Editing a minibinder against SarZ

The binder covered a helical surface of the HTH-type transcriptional regulator SarZ, where leucine, methionine, isoleucine and tyrosine side chains lay among glutamates and other polar residues. All structures and outcomes here were computed predictions, untested by experiment.

Target sequence: MNKDTLDYQLYLVQREIIKKYNREFLKSYSLSYQHYLVLMVLDEYNALPVLQLGEKLAFQSGTITPIVKKMEANGLVERRRMSSDERVVEVILTEKAKKLIESLKETPLNMYMSSNLTIEEYQLLMKLSKKLTDNMTY

Starting binder, 66 residues: MTIREQVREAIAELERRLEEAEDPGSEKMYWIRWMYEFGRYAVERAKTDEYLERLLKVTRPFIEYA

Here is the predicted structure of the unmutated complex.
């Protein structure tokens, strides 16, 4: 395997980010990074259909349902039928989850500060990462 | 003035710029909002002056971000 590739470096960066989140930010809340990402998306939208939530997270269709069920069992989300279309099941934050999210509000800034990147490097990395994602999704 | 008070003032200035923004969708305002939204929690939760000093250093460029 050629380690001198962007693909491999991005893989390593993602692994290290997940380990740092789990070790430093999420451990005291017994929260996995995957559950944290779900909370972040739902905090932005308040409620989403289960399938749309999976799409926002770039999850394969079979991945999101077990995650949501586990989070519901832990009191972090509720599933309910959408009022405008009862065939659609949407996922909604509980009050427990909203309080947990409040406890984690500064986490992205703490992650930036831990990176030791300059603000210009951080901004460029975000811009280029979004460009890659946009071009590879289609 | 304490370091926490200095950070609070910097965060408050970001808030004022967000309130007065003529182009709230601009890249400049996106980053000011980004810093404000996380920084307002970080300043109150900081446990050490060392962390607050670092927070101040990363906040001030967003105030002068033109």
């Amino acid at each position: 395997m050629n380690k001198d590739t962007l693909d491999y470096q991005l893989y390593l960066v993602q692994r290290e980010i997940i380990k740092k989140y789990n070790r430093e930010f999420l451990k005291s809340y017994s929260l996995s990074y995957q559950h944290y990402l779900v909370l972040m998306v739902l905090d932005e939208y308040n409620a989403l259909p289960v399938l749309q939530l999976g799409e926002k997270l770039a999850f394969q269709s079979g991945t999101i349902t077990p995650i949501v069920k586990k989070m519901e069992a832990n009191g972090l989300v509720e599933r309910r039928r959408m009022s405008s279309d009862e065939r659609v099941v949407e996922v909604i934050l509980t009050e427990k989850a909203k309080k947990l999210i409040e406890s984690l509000k500064e986490t992205p800034l703490n992650m930036y500060m831990s990176s030791n990147l300059t603000i210009e490097e951080y901004q460029l990395l975000m811009k280029l990462s979004k460009k890659l994602t946009d071009n590879m999704t289609y | 003035m304490t370091i926490r008070e200095q950070v609070r003032e910097a965060i408050a200035e970001l808030e004022r710029r967000l309130e007065e923004a003529e182009d709230p969708g601009s890249e400049k305002m996106y980053w000011i909002r980004w810093m404000y939204e996380f920084g307002r929690y970080a300043v109150e939760r900081a446990k050490t002056d060392e962390y607050l000093e670092r927070l101040l250093k990363v906040t001030r460029p967003f105030i002068e971000y033109a």

At the start, the binder's second helix ran from Trp31, against the target's Tyr122, Gln123 and Met126, past target Leu109, to Arg45, which paired with target Glu106. Its third helix covered the target's Asn110, Tyr112, Met113 and Ile119. Below, residues numbered above 100 belong to the target and the rest to the binder. Each trial was compared with its parent, the best design up to that point.

1. Tyr30 to Arg, Phe38 to Ile and Pro61 to Ala together strengthened predicted binding and were kept. Ile38 stayed on Leu109 but exchanged Pro108 for Glu106, while Trp34 picked up Pro108 and left Tyr112 and Tyr122. Arg30 made no lasting contact, and Ala61 only grazed Ile119. Removing a proline may have regularized the third helix, where Phe62 gained Tyr112 and Tyr65 gained Ile119, but no edit was tested alone.

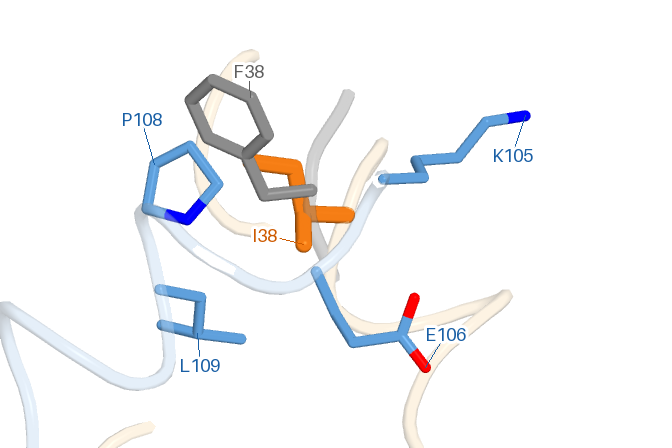
Phe38 to Ile, with the old side chain gray, the new one orange, and target Lys105, Glu106, Pro108 and Leu109 blue. These views use one predicted model apiece and draw its polar contacts as dashes; the description keeps to bonds found in a majority of the models.

2. Tyr41 to Trp was predicted to be harmful and was dropped. The tyrosine, on the second helix, had rested on Lys105; the indole also reached Glu102 and Glu106, but Arg45 lost its salt bridge to Glu106. The larger ring perhaps disturbed charge pairing on this polar patch.

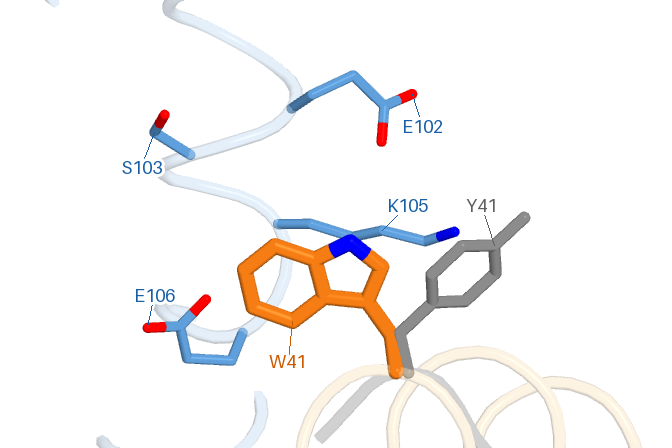
Tyr41 to Trp beside target Glu102, Lys105 and Glu106.

3. With Tyr41 to Ile and Val58 to Ala, the design was predicted to bind more tightly and became the parent. Ile41 retained Lys105, while Ala58, on the third helix, kept Met113 and gave up Tyr112. Smaller side chains may have let the helices settle, although the contacts offered no clear explanation.

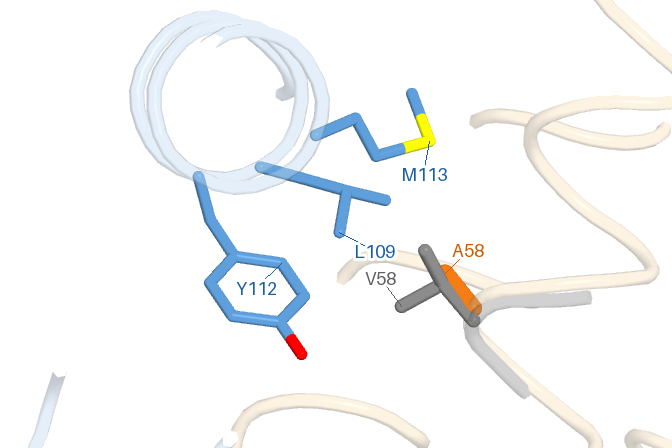
Val58 to Ala near target Leu109, Tyr112 and Met113.

4. Glu53 to Arg left predicted binding about the same and was not retained. Neither side chain engaged the target steadily from this third-helix position, which probably explains why reversing the charge mattered so little.

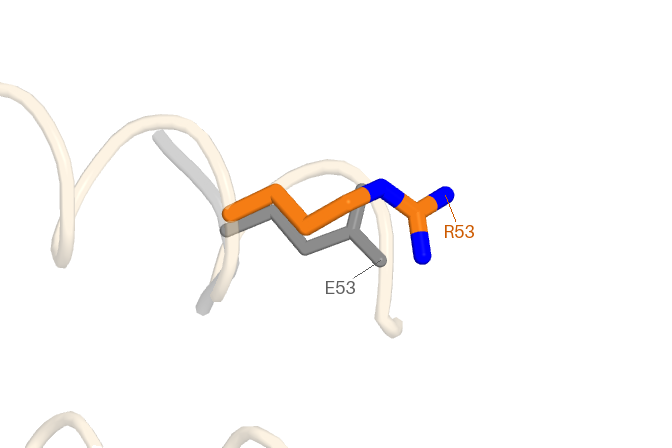
Glu53 to Arg, with no target residue close enough to draw.

5. Ala42 to Leu, Phe62 to Leu and Tyr65 to Arg weakened predicted binding, so the parent stood. Leu42 pressed against Glu106 and Leu109, which alanine had only brushed, and Leu62 held Ile119 but lost Tyr112. Arg65 exchanged a hydrogen bond to Gln123 for a salt bridge to Glu120, while Arg45 lost its bonds to Glu102. The new contacts evidently did not compensate, and no single edit could be blamed.

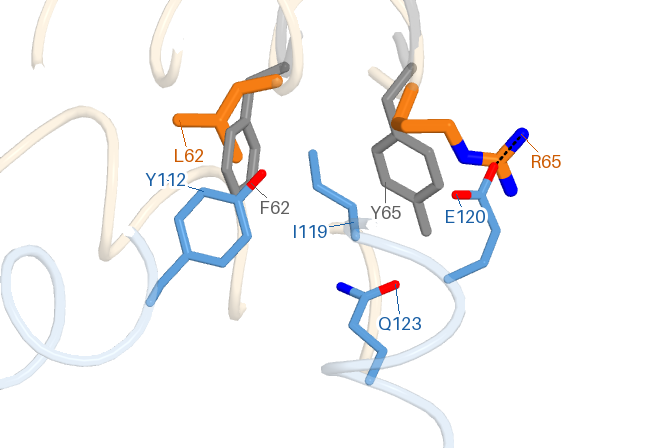
Tyr65 to Arg and Phe62 to Leu with target Tyr112, Ile119, Glu120 and Gln123.

6. Trp34 to Phe, Met35 to Ile and Ala58 to Leu were jointly predicted to be harmful and were discarded. Positions 34 and 35 largely withdrew from the Pro108 and Leu109 patch, whereas Leu58 extended beyond Met113 to Leu109 and Tyr112. Either looser second-helix packing or crowding at 58 could have been responsible.

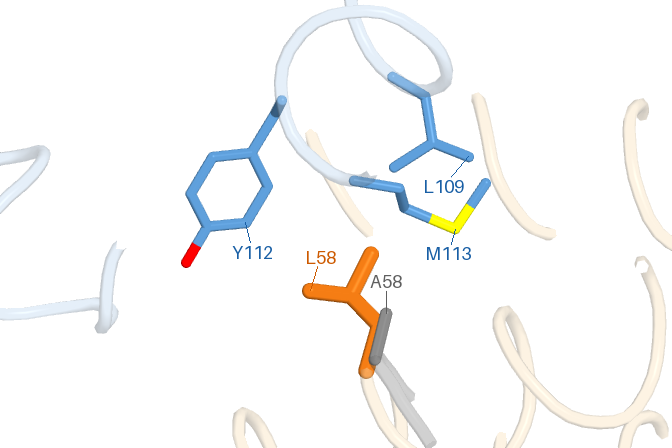
Ala58 to Leu beside target Leu109, Tyr112 and Met113.

7. Arg54 to Asp gave weaker predicted binding and was set aside. The arginine, on the third helix, had skimmed Met113. The aspartate instead met Thr118 and hydrogen-bonded to the Ile119 backbone, while Ile38 lost Glu106. This suggested that the binder had shifted to a less favorable position.

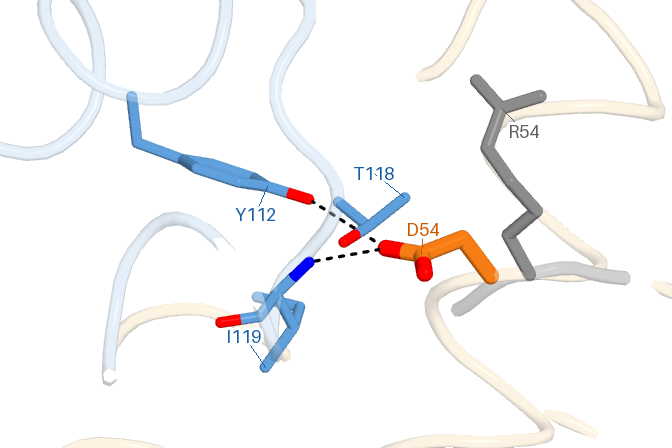
Arg54 to Asp, with the old binder laid onto the new pose, near target Tyr112, Thr118 and Ile119.

8. Gly39 to Ala made predicted binding much stronger and was carried forward. Both residues made only glancing contact with Leu109. Elsewhere, Trp31 gained Tyr112 and Ile119 and Met35 gained Pro108, although Trp34 left Leu109 and Tyr65 lost its hydrogen bond to Gln123. Alanine favors helices more than glycine does, so it plausibly steadied the second helix and seated its neighbors better.

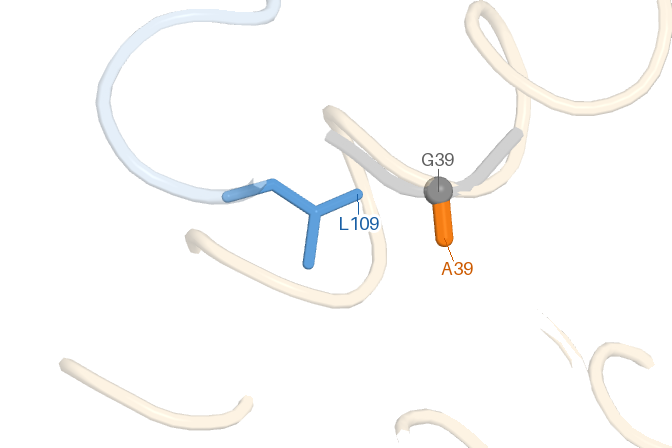
Gly39 to Ala near target Leu109.

9. After Arg54 to Ile and Phe62 to Thr, the design was predicted to bind far more weakly and was rejected. Ile54 lay more firmly on Met113. However, where Phe62 had spanned Leu109, Tyr112 and Ile119, threonine scarcely reached Ile119, and Trp31 also lost Met126. A short, polar residue in that hydrophobic site was a likely cause, though not an isolated one.

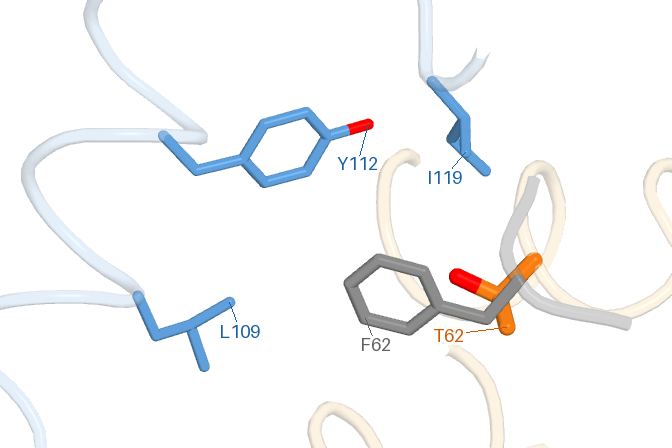
Phe62 to Thr with target Leu109, Tyr112 and Ile119.

10. Arg54 to Asp, now on the parent carrying Ala39, was predicted to be harmless but brought no gain and was not kept. This time aspartate merely skimmed Met113, as arginine did. Its earlier cost therefore seemed to depend on the surrounding design and its pose.

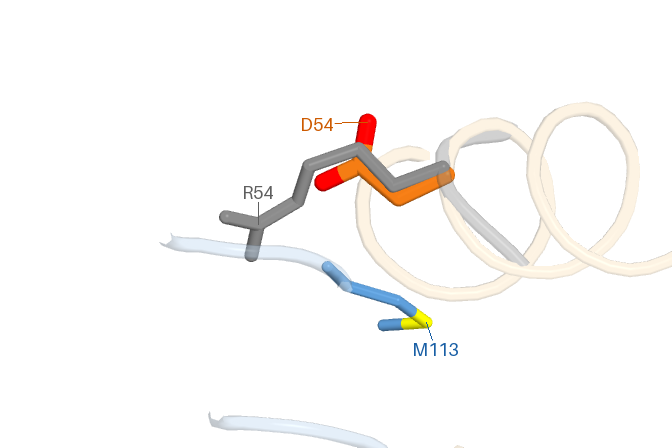
Arg54 to Asp near target Met113.

11. Arg45 to Asn, Leu55 to Val and Phe62 to Tyr were predicted to be very harmful together and were dropped. Asn45 offered a hydrogen bond to Glu106 in place of arginine's salt bridges to Glu102 and Glu106 and its bond to the Glu102 backbone. Val55 and Tyr62 kept their predecessors' partners. The lost charge pairing was the most visible suspect, but placing a hydroxyl among nonpolar residues at 62 may also have hurt.

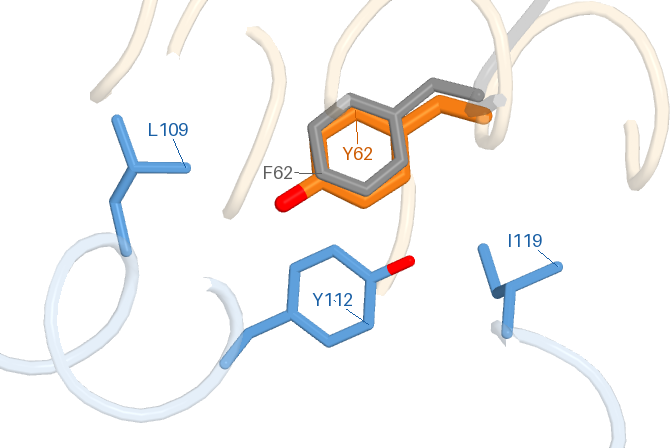
Phe62 to Tyr beside target Leu109, Tyr112 and Ile119.

12. With Arg54 to Met and Tyr65 to Lys, predicted binding was much weaker, and the parent remained. Met54 settled onto Met113. Lys65 formed a salt bridge with Glu120 but abandoned the ring's contacts with Ile119 and Gln123, while Met35 and Ile38 came off Pro108. The ion pair may have been a poor substitute for aromatic packing.

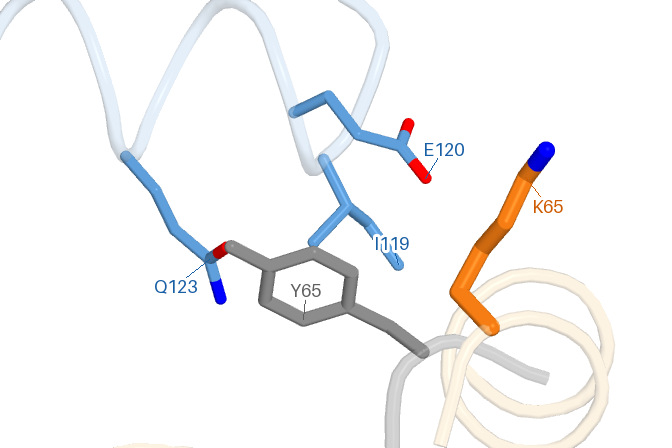
Tyr65 to Lys with target Ile119, Glu120 and Gln123.

13. Ile32 to Val sharply weakened predicted binding and was discarded. Neither residue had a steady target contact, yet Trp31 lost Tyr112 and Tyr65 lost Glu120. Ile32 may have supported the interface from within the binder, though the contacts hardly explained so large an effect.

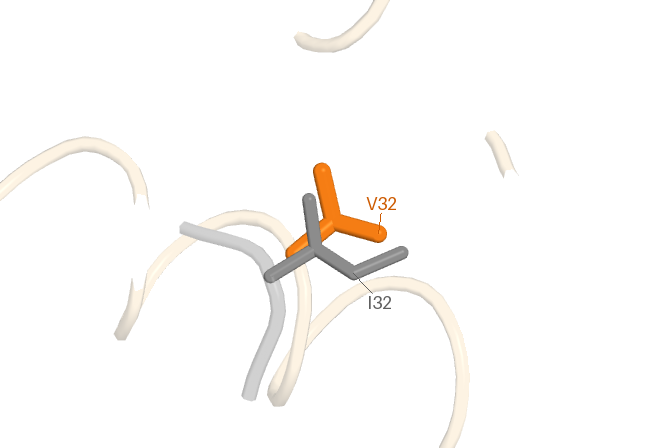
Ile32 to Val, with no target residue within drawing range.

14. Ile41 to Met and Phe62 to Met were predicted to be harmless, with no real advantage, and were not adopted. Met41 kept Lys105, and Met62 kept Ile119 while losing Leu109 and Tyr112. The ring at 62 thus appeared replaceable by a flexible hydrophobic chain, at least in this pairing.

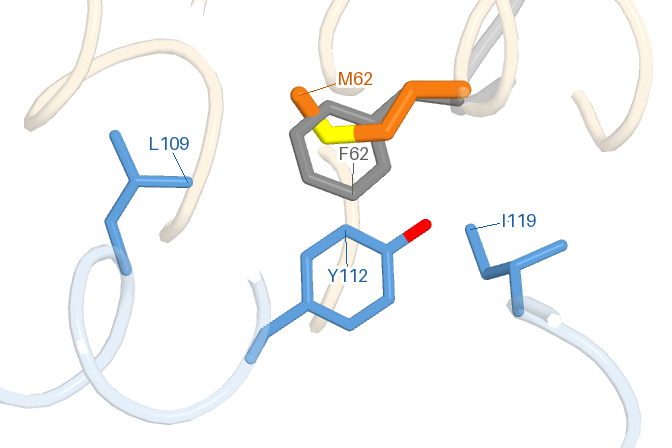
Phe62 to Met near target Leu109, Tyr112 and Ile119.

15. Trp31 to Tyr, Trp34 to Met and Ala61 to Val produced a design predicted to bind much more weakly, which was dropped. Tyr31 held Gln123 and Met126 but lost Tyr112, Ile119 and Tyr122, and Met34 let go of Pro108. Val61 made firmer contact with Ile119, apparently too little to make up for the broad indole surfaces.

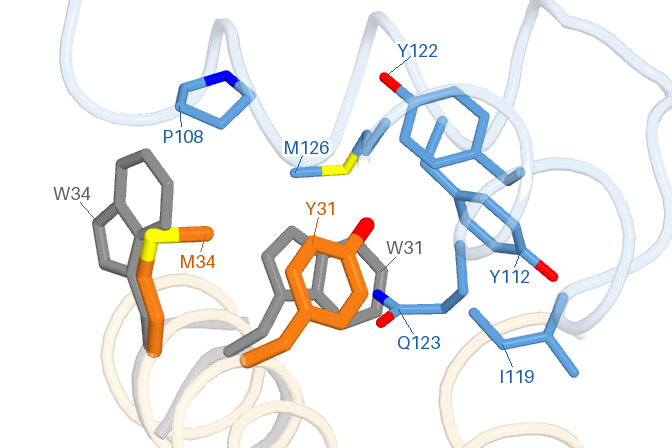
Trp31 to Tyr and Trp34 to Met with target Pro108, Tyr112, Ile119, Tyr122, Gln123 and Met126.

16. Ile38 to Met, Arg45 to Glu and Leu55 to Val greatly weakened predicted binding and were rejected. Met38 and Val55 preserved the old contacts, but Glu45 lost the salt bridges and put a negative charge near Glu106. Repulsion was a reasonable explanation, although both trials that replaced Arg45 also shortened Leu55, so their effects could not be separated.

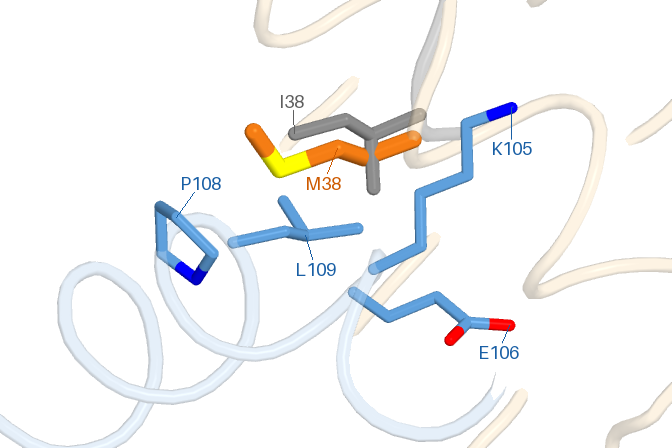
Ile38 to Met beside target Lys105, Glu106, Pro108 and Leu109.

17. Ala39 to Ser made little difference to predicted binding, and alanine stayed. Serine touched Leu109 just as lightly, suggesting that either small side chain could supply what glycine had lacked.

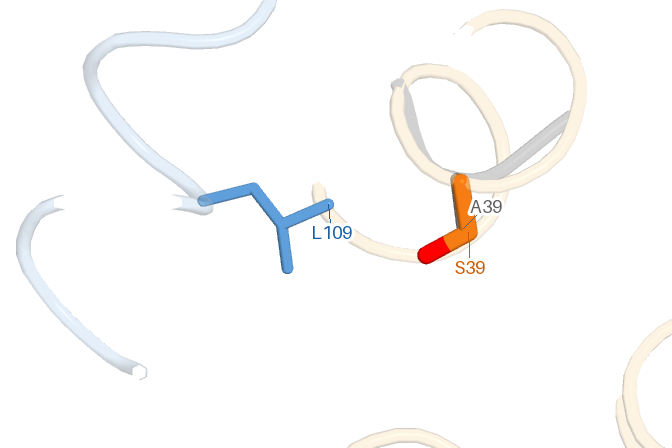
Ala39 to Ser near target Leu109.

The best design came from trial 8 and was predicted to bind far more tightly than the start, with a confidently modelled interface. It carried Tyr30 to Arg, Phe38 to Ile, Gly39 to Ala, Tyr41 to Ile, Val58 to Ala and Pro61 to Ala.

Final binder: MTIREQVREAIAELERRLEEAEDPGSEKMRWIRWMYEIARIAVERAKTDEYLERLLKATRAFIEYA

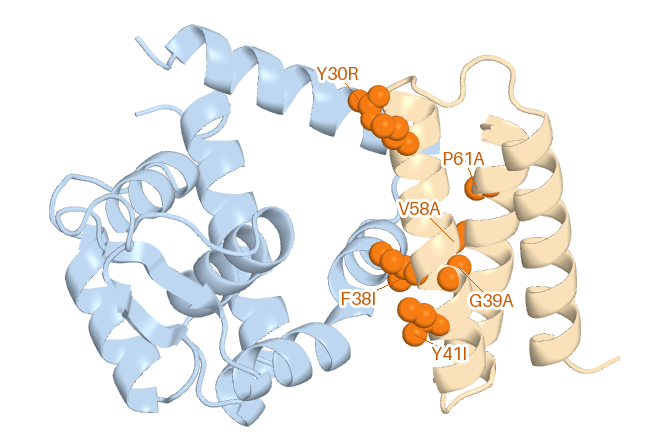
The final complex, with the target pale blue, the binder pale orange and side chains that differ from the start as orange spheres.

Against this surface, the predictions favored broad hydrophobic coverage with a positive charge at one end. Trp31 spanned the target from Tyr112 to Met126, while Trp34, Met35 and Ile38 covered the Pro108 and Leu109 patch. Tyr51, Leu55 and a small Ala58 surrounded Met113, with Tyr51 also hydrogen-bonding to Asn110. The favored designs had Phe or Met at 62 against Ile119, an aromatic ring at 65, an aliphatic chain at 41 beside Lys105, and Arg45 facing Glu102 and Glu106, although most of these preferences came from combined edits. Single edits supported Ala or Ser over Gly at 39, and Ile over Val at 32. The predictions argued against Trp at 41, shrinking the tryptophans, a polar residue at 62, a neutral or acidic one at 45, and trading the ring at 65 for a salt bridge.